Side-chain changes in a minibinder against Streptomyces DsbA

The site addressed here, on the disulfide bond formation protein DsbA from Streptomyces, mixes nonpolar side chains with many charged ones, most of them acidic. A binder has to cover the nonpolar surface without stranding those charges away from water or crowding them with charges of the same sign. The starting design was a 68-residue helical minibinder. All structures and binding effects described below were predicted by computation, and none was measured.

Target sequence: MSDTDPLPTVRPVLDVWCELQCPDCHQALDDLRALRARYGDRLEIRLRHFPLEKHKHAYAAAQAAEEAAEQGQAWPYVEAVLARTGELAERGEKLLVEVAGELGLDAEEVDTALIDGRHMLIVDADQAEGKAMGVTGTPTYVIDGVRLDGGKSQEGLRERVEEIADRLLAG

Starting binder sequence: NPGSSEGLTEDERYAYKMRLRFVRYKLEDLREELREARAEGDAKETAKAEERIAIFEAMRAVLRALLA

Predicted structure:
């Protein structure tokens, strides 16, 4: 059921701290799809930017993802770039613009957004907030103030999110 | 210089460091574009690259001052 249904007045929010050059964030997409299938609109899933210092193009990719979101295709863009983290490492912003074109977005506007810095403040604010909340790697989940990460293994993270979400929804 | 103070929180410093890295990489790309435009005699692309370089050089100067 989509945007035509009224949302609950209070619903849990899952913040997912990630960056688009991170292969572990690509792996996390399976769990996020499962959570969306289980909860629908009863759980809000938000992508929060946390570009890692070790990934050369993560900051640019975060800005491009914000522009894709502005153009109404945040998730398809994020998924497409995450499927190609090796190409992102080698091709940088050329890949970011190319993916936008492949999805039918205004790729010229994505390129322009990387020049005029229109999304830098959003990326910086997310990154600073993640740091303040103790995020040190990606993906990191935060729900009801509880920070969840599993290092390189994501086993059990979705179940922990479900436990907290179920408690909040029962509540 | 023990009296020196950065004026930034650790979290703000982290974010500005990441922005500065992006700005530096962008300048590398833009300078290559400028070299190519000049070699081809493309006045329009030369002017475009020069304008973009000026934008990012100004950003870099501000960020370097903030992080100093």
């Amino acid at each position: 059921m989509s945007d035509t249904d009224p949302l609950p007045t209070v619903r849990p929010v899952l913040d997912v701290w990630c960056e688009l050059q991170c292969p572990d964030c690509h792996q996390a997409l399976d769990d996020l799809r499962a959570l969306r299938a289980r909860y629908g609109d009863r759980l809000e899933i938000r992508l929060r930017h946390f570009p890692l210092e070790k990934h050369k193009h993560a900051y640019a990719a975060a800005q491009a993802a914000e522009e894709a979101a502005e153009q109404g295709q945040a998730w398809p863009y994020v998924e497409a770039v995450l499927a190609r983290t090796g190409e992102l490492a080698e091709r940088g912003e050329k890949l970011l613009v190319e993916v936008a074109g492949e999805l039918g977005l205004d790729a010229e506007e994505v390129d322009t957004a990387l020049i005029d810095g229109r999304h830098m403040l959003i990326v910086d604010a997310d990154q600073a907030e993640g740091k303040a909340m103790g995020v040190t790697g990606t993906p990191t989940y935060v729900i009801d103030g509880v920070r969840l990460d599993g290092g390189k293994s994501q086993e059990g993270l979705r179940e922990r999110v479900e436990e907290i979400a179920d408690r909040l929804l029962a509540g | 210089n023990p009296g020196s103070s950065e004026g930034l929180t650790e979290d703000e410093r982290y974010a500005y460091k990441m922005r500065l890295r992006f700005v530096r990489y962008k300048l590398e790309d833009l300078r290559e574009e400028l070299r190519e435009a000049r070699a081809e005699g493309d006045a329009k692309e030369t002017a475009k690259a020069e304008e973009r370089i000026a934008i990012f050089e100004a950003m870099r100067a501000v960020l370097r001052a903030l992080l100093a």

In the starting model, the binder's first helix made most of the contacts. Its Phe22 lay against the target's Tyr59, Ala60, Gln63 and Met120, while its Arg19 and Lys26 formed salt bridges with the target's Asp124 and Glu93, respectively. The second helix reached the target's Asp111, Ile115 and Met120. A script chose the changes, all in the binder, and each candidate was compared with the parent sequence, meaning the best design up to that point.

1. The first candidate carried F22M, and its predicted affinity was much lower. Methionine on the binder's first helix still reached the target's Tyr59 and Met120, but gave up the contacts that Phe22 had made with Ala60 and Gln63. A slim, flexible chain probably could not fill the space occupied by a broad, rigid ring, even though both are hydrophobic. Phe22 was retained.

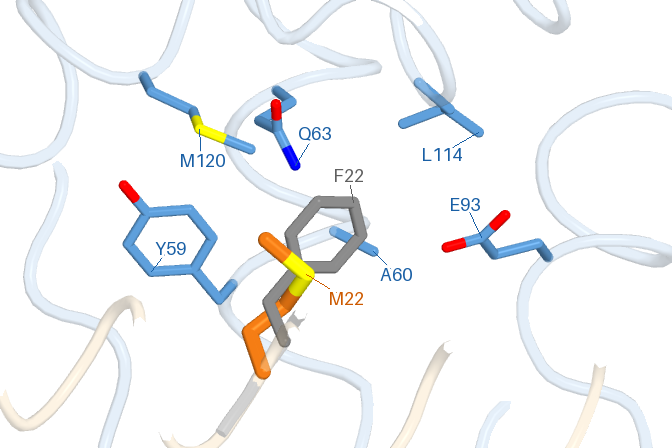
The F22M change near the target's Tyr59, Ala60, Gln63 and Met120, with the old side chain gray, the new one orange and target residues blue, as in all the close-ups. Here and below, any dashes link polar atoms that lie close in one sampled model; only those that persist from model to model count as bonds in the text.

2. A15K and R21L together left predicted affinity about the same. Lys15 lay against the target's Asp124, as alanine had, without forming a salt bridge. Leu21 stayed in contact with the target's Glu53 but could not donate the hydrogen bond that Arg21 had made to its backbone. Neighboring binder residues also lost contacts with the target's Gln127, Ala128 and Lys131. Either both changes were tolerated or their effects offset each other, and neither was kept.

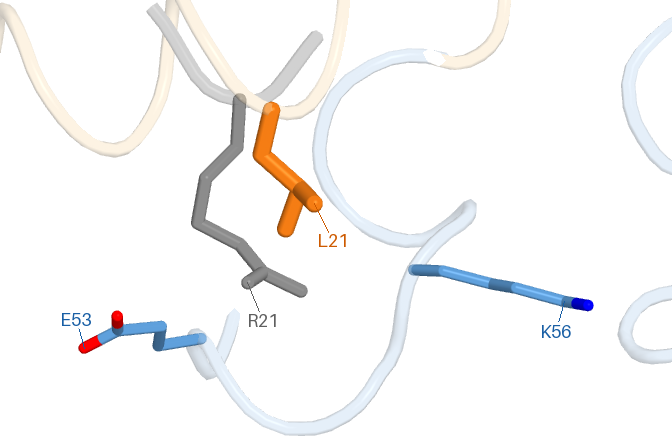
The R21L change, with the target's Glu53 and Lys56.

3. For F22I combined with Y25W, the predicted effect was strongly negative. The complex could not be modelled reliably, so the new side chains had no contacts to interpret. The changes removed the Phe22 ring from beside the target's Tyr59 and enlarged the ring that had rested on the target's Lys56. The first candidate made the loss of Phe22 a plausible cause, but this pair could not establish that. The parent sequence stood.

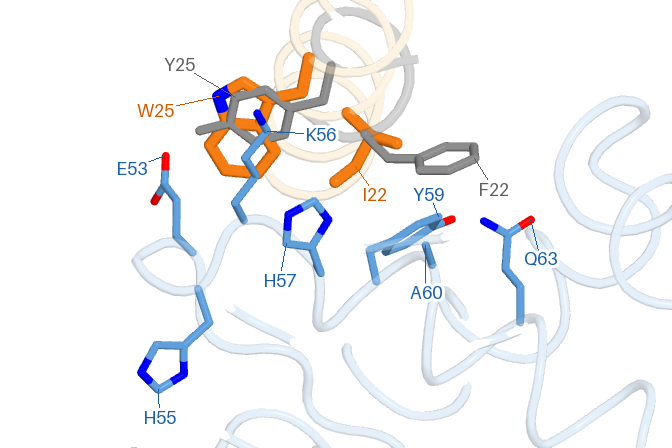
The F22I and Y25W changes, with the target's Lys56, His57, Tyr59, Ala60 and Gln63.

4. Predicted affinity was lower with D11G and A15E. Asp11, early in the binder's first helix, had touched the target's Ala128, Lys131 and Ala132, whereas glycine only grazed Lys131. Glu15 placed a carboxylate close to that of the target's Asp124, and the binder's Met18 lost contact with Gln127. Charge repulsion and reduced contact were both reasonable explanations, and both changes were discarded.

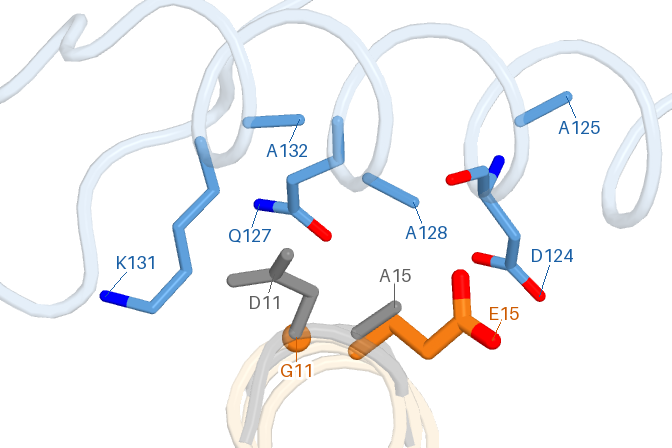
The D11G and A15E changes, with the target's Asp124, Ala128, Lys131 and Ala132.

5. The pairing of M18Y with R21K had a negative predicted effect. Tyr18 preserved methionine's contacts with the target's Pro51, Leu52, Glu53 and Gln127, reached Tyr59, and hydrogen-bonded to the backbone of Leu52 and His55. The shorter Lys21, however, lost arginine's hydrogen bond to the Glu53 backbone and hardly met that residue. The added contacts thus brought no net benefit, although the cost could not be assigned to either change. Neither was adopted.

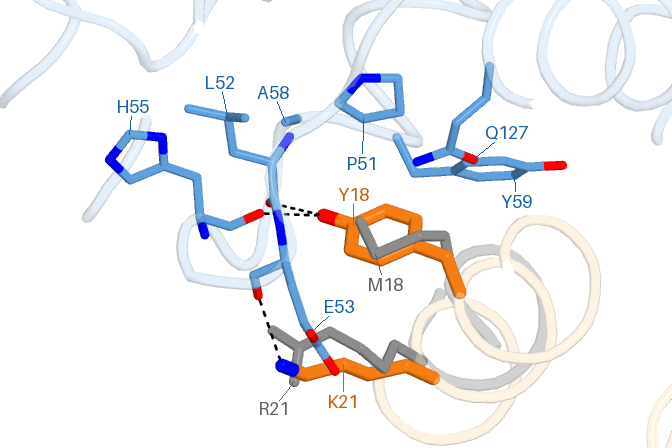
The M18Y and R21K changes, with the target's Pro51, Leu52, Glu53, His55 and Tyr59.

6. R21Y on its own gave lower predicted affinity. Tyrosine touched the target's Glu53 and hydrogen-bonded to it, but the backbone bond made by Arg21 was gone, as was the positive charge beside this acidic loop residue. Those losses may have mattered. Leucine had shared them without a net penalty when paired with A15K, however, so a poor fit of the rigid ring was also possible. Arg21 remained.

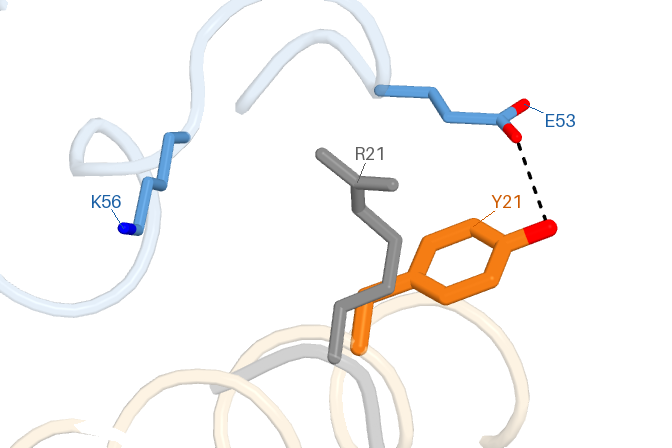
The R21Y change, with the target's Glu53 and Lys56.

7. With K26M, predicted affinity was higher. Lys26 had formed a salt bridge with the target's Glu93 and touched Ile115, while methionine kept only a contact with Glu93. Elsewhere, the binder's Tyr14 gained a hydrogen bond to the target's Glu53, its Met18 lost contact with Gln127, and its Glu33 came close to the like-charged Glu93. The contacts did not clearly explain the gain. One possibility was that the salt bridge had not repaid the cost of partly removing lysine's charge from water. This candidate became the parent sequence.

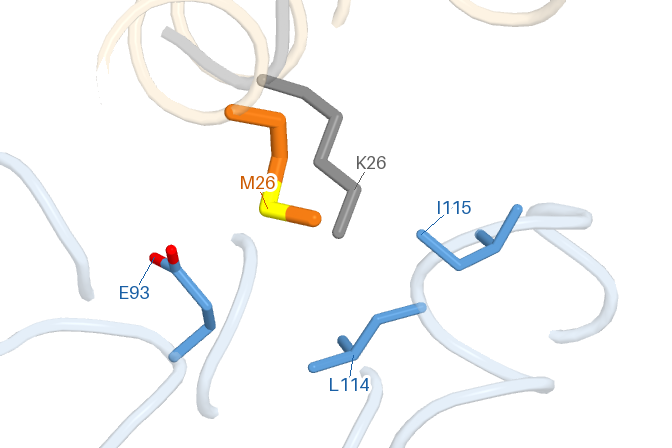
The K26M change, with the target's Glu93, Leu114 and Ile115.

8. The predicted effect of Y25S was negative. Serine still touched the target's Lys56 and added a hydrogen bond to His57 in the same loop. An aromatic ring can cover much more of a lysine's hydrocarbon stem than serine can, and the new bond apparently did not make up for that surface. Tyr25 was retained.

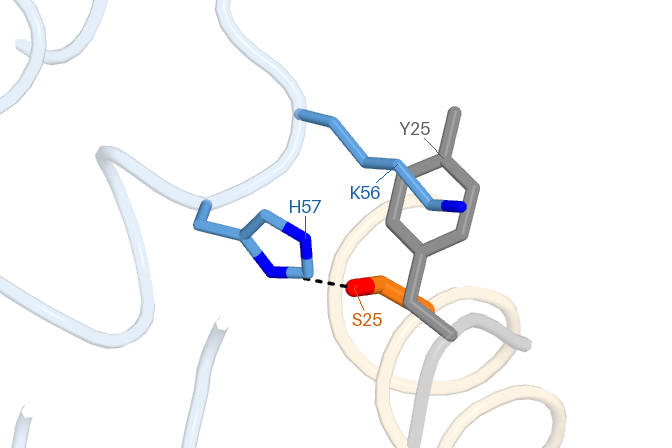
The Y25S change, with the target's Lys56 and His57.

9. R19W gave much lower predicted affinity, and no dependable binding arrangement emerged. In the parent sequence, Arg19 ran along the target's Tyr59 and Met120 and ended in a salt bridge with Asp124. Tryptophan offered ample nonpolar surface, but had a different shape and no charge to pair with the aspartate. The change was rejected.

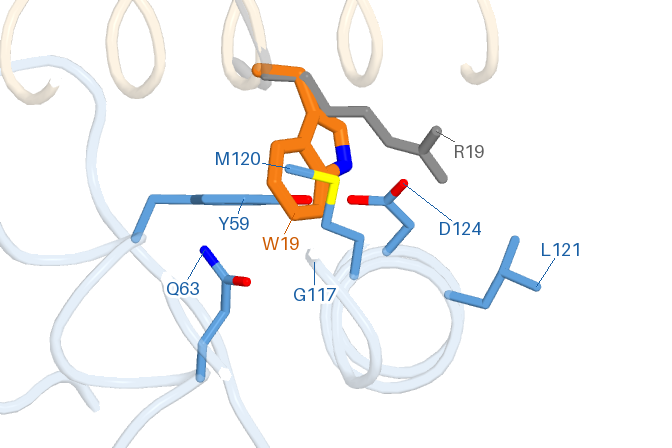
The R19W variant laid onto the parent's pose, with the target's Tyr59, Met120 and Asp124.

10. A smaller replacement at the same position, R19V, also had a strongly negative predicted effect. The binder's placement was again uncertain. Valine is short and uncharged, and its branched shape is less suited to a helix. Because both large and small hydrophobic residues fared poorly, excess bulk could not be the whole explanation, and the lost pairing with the target's Asp124 was a likely common factor. Arg19 stayed.

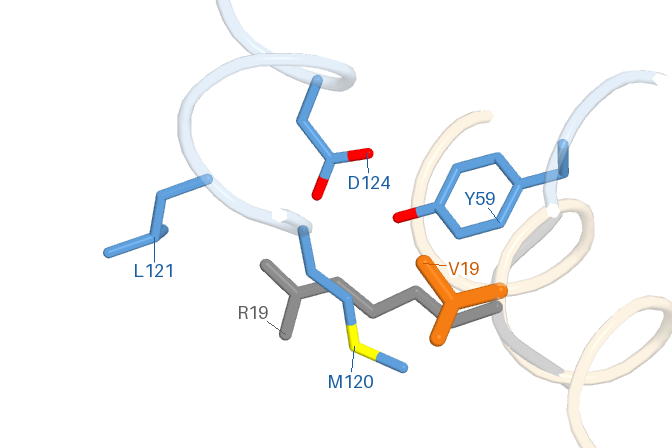
The R19V variant laid onto the parent's pose, with the target's Tyr59, Met120 and Asp124.

11. When A15Q accompanied R19Q, predicted affinity was far lower. No trustworthy model of the complex was obtained. Both positions had faced the target's Asp124, to which glutamine could offer a hydrogen bond but no opposing charge. The result fitted a need for arginine's reach and charge at position 19, although A15Q may have contributed. The parent sequence was unchanged.

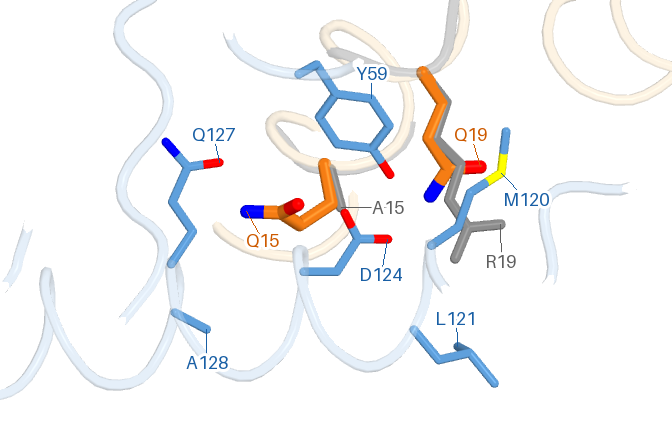
The A15Q and R19Q variant laid onto the parent's pose, with the target's Tyr59, Met120 and Asp124.

12. The candidate with D29N and E33Y showed a large negative predicted effect. Farther along the binder's first helix, Asp29 had made no consistent target contact, and Glu33 had sat near the target's like-charged Glu93. Removing these acids might have been expected to ease repulsion, yet the binder could no longer be placed with confidence. The earlier contacts did not account for this, and the pair was dropped.

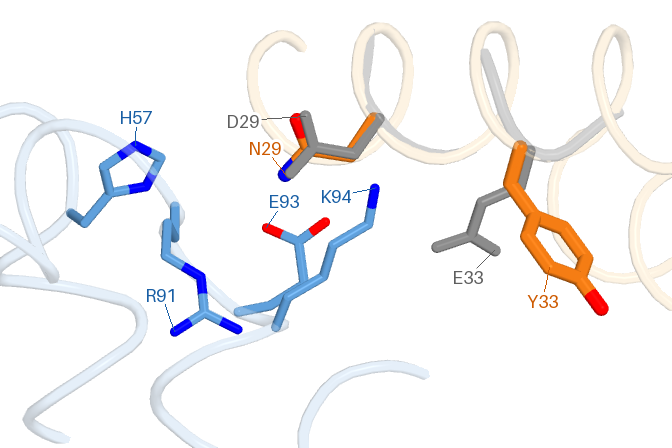
The D29N and E33Y variant laid onto the parent's pose, with the target's His57, Arg91, Glu93 and Lys94.

13. Combining R21G with F22R made predicted affinity much lower and left the bound arrangement unresolved. Glycine removed the side chain that had bonded to the target's Glu53 backbone, and it tends to destabilize helices. Arginine put a charge where the Phe22 ring had met the target's Tyr59, Ala60 and Met120. Either change could have been damaging, and neither was carried forward.

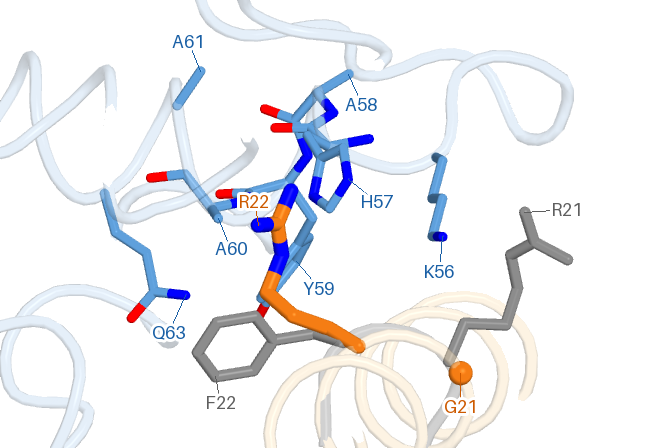
The R21G and F22R variant laid onto the parent's pose, with the target's Lys56, Tyr59, Ala60 and Gln63.

14. Tested alone, D11G had a roughly neutral predicted effect. Asp11 in this parent touched only the target's Ala128, and glycine brushed Ala128 and Lys131. The binder's Tyr14 shifted from the target's Glu53 to Phe50, and its Met18 from Tyr59 to Gln127. The aspartate therefore seemed dispensable, which pointed to A15E as the likelier liability in candidate 4, though the parent had changed since then. D11G was not kept.

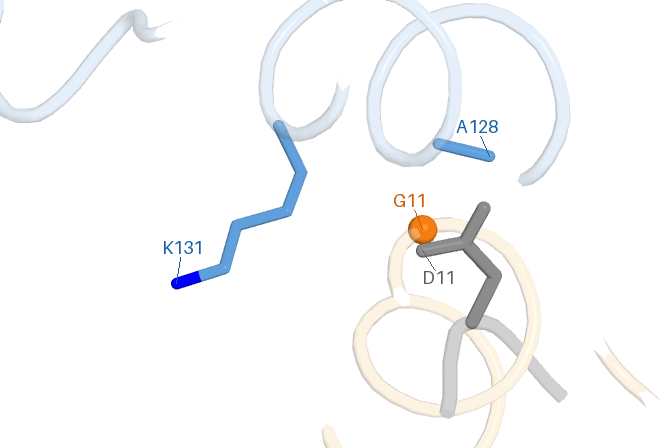
The D11G change, with the target's Ala128 and Lys131.

15. D29S and F56M together produced higher predicted affinity. Ser29 formed a hydrogen bond with the target's Glu93, where aspartate had made no lasting contact. On the binder's second helix, Met56 rested against the target's Ile115 as phenylalanine had, and Lys48 and Arg52 gained salt bridges with the target's Glu108. The bond from the binder's Tyr14 to Glu53 was lost, along with a salt bridge from its Glu28 to the target's Lys56. A neutral donor plausibly suited Glu93 better than an acid, and methionine may have let the second helix settle differently, but neither change was tested alone. Both entered the parent sequence.

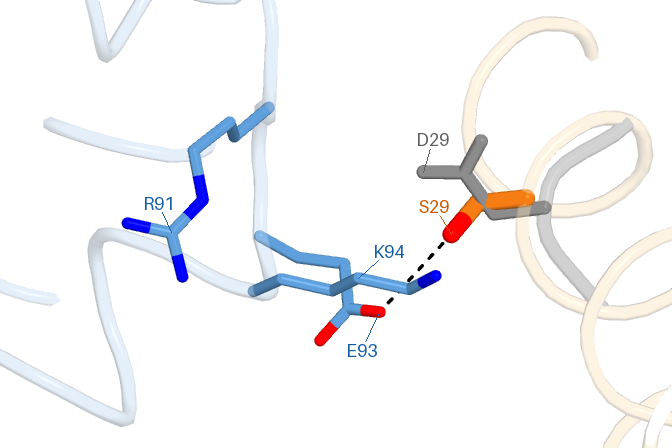
The D29S change, with the target's Arg91, Glu93 and Lys94.

16. Predicted affinity was essentially unchanged by Y25W. Tryptophan lay against the target's Lys56 just as tyrosine had, consistent with either ring covering the lysine well enough. This tolerance, although seen in a later parent, suggested that F22I had been the main problem in candidate 3. Tyr25 was left in place.

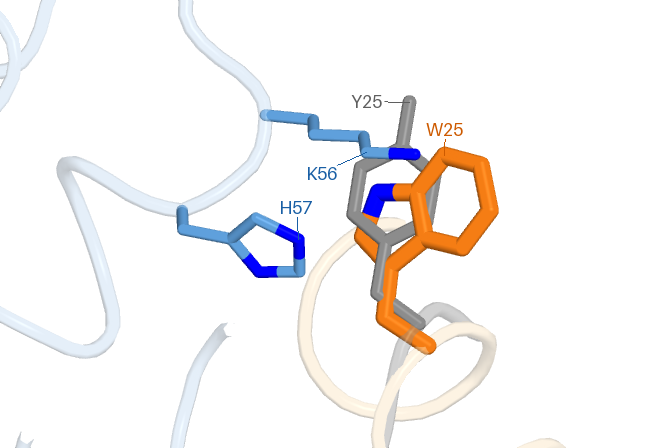
The Y25W change, with the target's Lys56 and His57.

17. For D11N with K48H, the predicted effect was strongly negative. Asn11 kept the contact with the target's Ala128 and added Lys131 and Ala132. His48, shorter than lysine and mostly uncharged, made no stable target contact, and the salt bridges from both binder positions 48 and 52 to the target's Glu108 disappeared. The binder's Tyr14 gained contact with Lys131, while its Met18 lost Tyr59. Since position 11 had tolerated glycine, the lost Glu108 pairing was the more likely cause, though it was not isolated. Both changes were rejected.

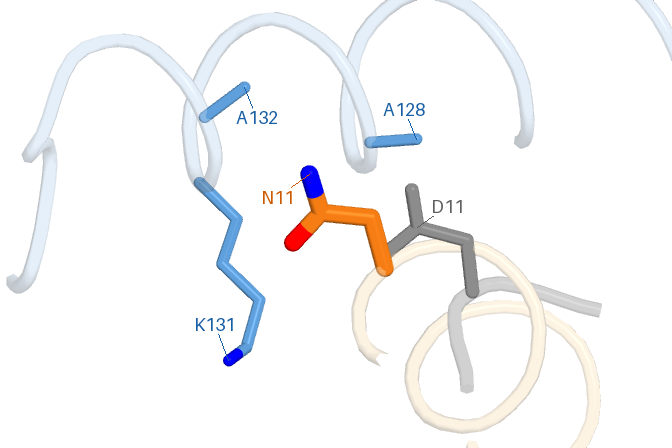
The D11N change, with the target's Ala128, Lys131 and Ala132.

The best design overall was candidate 15, which carried K26M, D29S and F56M. Its predicted affinity was much higher than that of the starting design, and its interface was modelled with confidence.

Final binder sequence: NPGSSEGLTEDERYAYKMRLRFVRYMLESLREELREARAEGDAKETAKAEERIAIMEAMRAVLRALLA

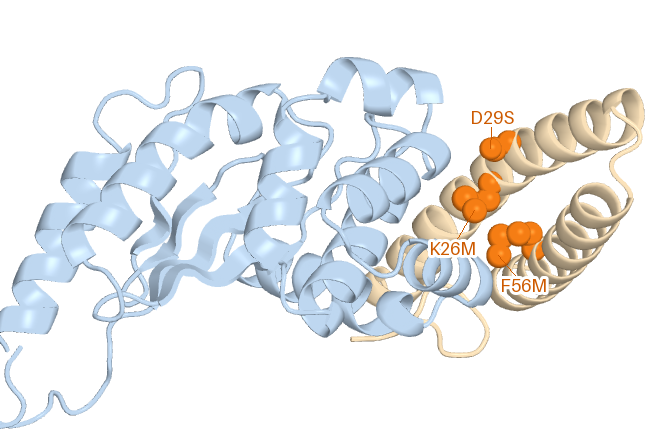
The whole final complex, with the target pale blue, the binder pale orange and the side chains that differ from the start as orange spheres.

For this target, the predictions favored an interface built around the binder's Phe22 and Arg19. Position 22 was best served by an aromatic ring against the target's Tyr59, Ala60, Gln63, Leu114 and Met120. Position 19 called for a long, positively charged side chain that could cross Tyr59 and Met120 to reach Asp124. Every candidate that replaced either residue had much lower predicted affinity. Along the target's loop, the models favored an aromatic residue at binder position 25 over Lys56, and nothing tried improved on Met18 or Arg21 beside Glu53.

Near the target's Glu93, the predictions preferred methionine to lysine at binder position 26. Serine at 29 was favored jointly with methionine at 56, which lay against the target's Ile115. The second helix appeared to benefit from long basic residues at 48 and 52, facing the target's Glu108 and Asp111, whereas position 11 seemed to contribute little. The predictions argued against an uncharged residue at 19, a nonaromatic one at 22, serine at 25, tyrosine at 21 and, less certainly, an acid at 15 beside the target's Asp124. They also gave no support to adding hydrogen bonds at the expense of a side chain that already fitted its site.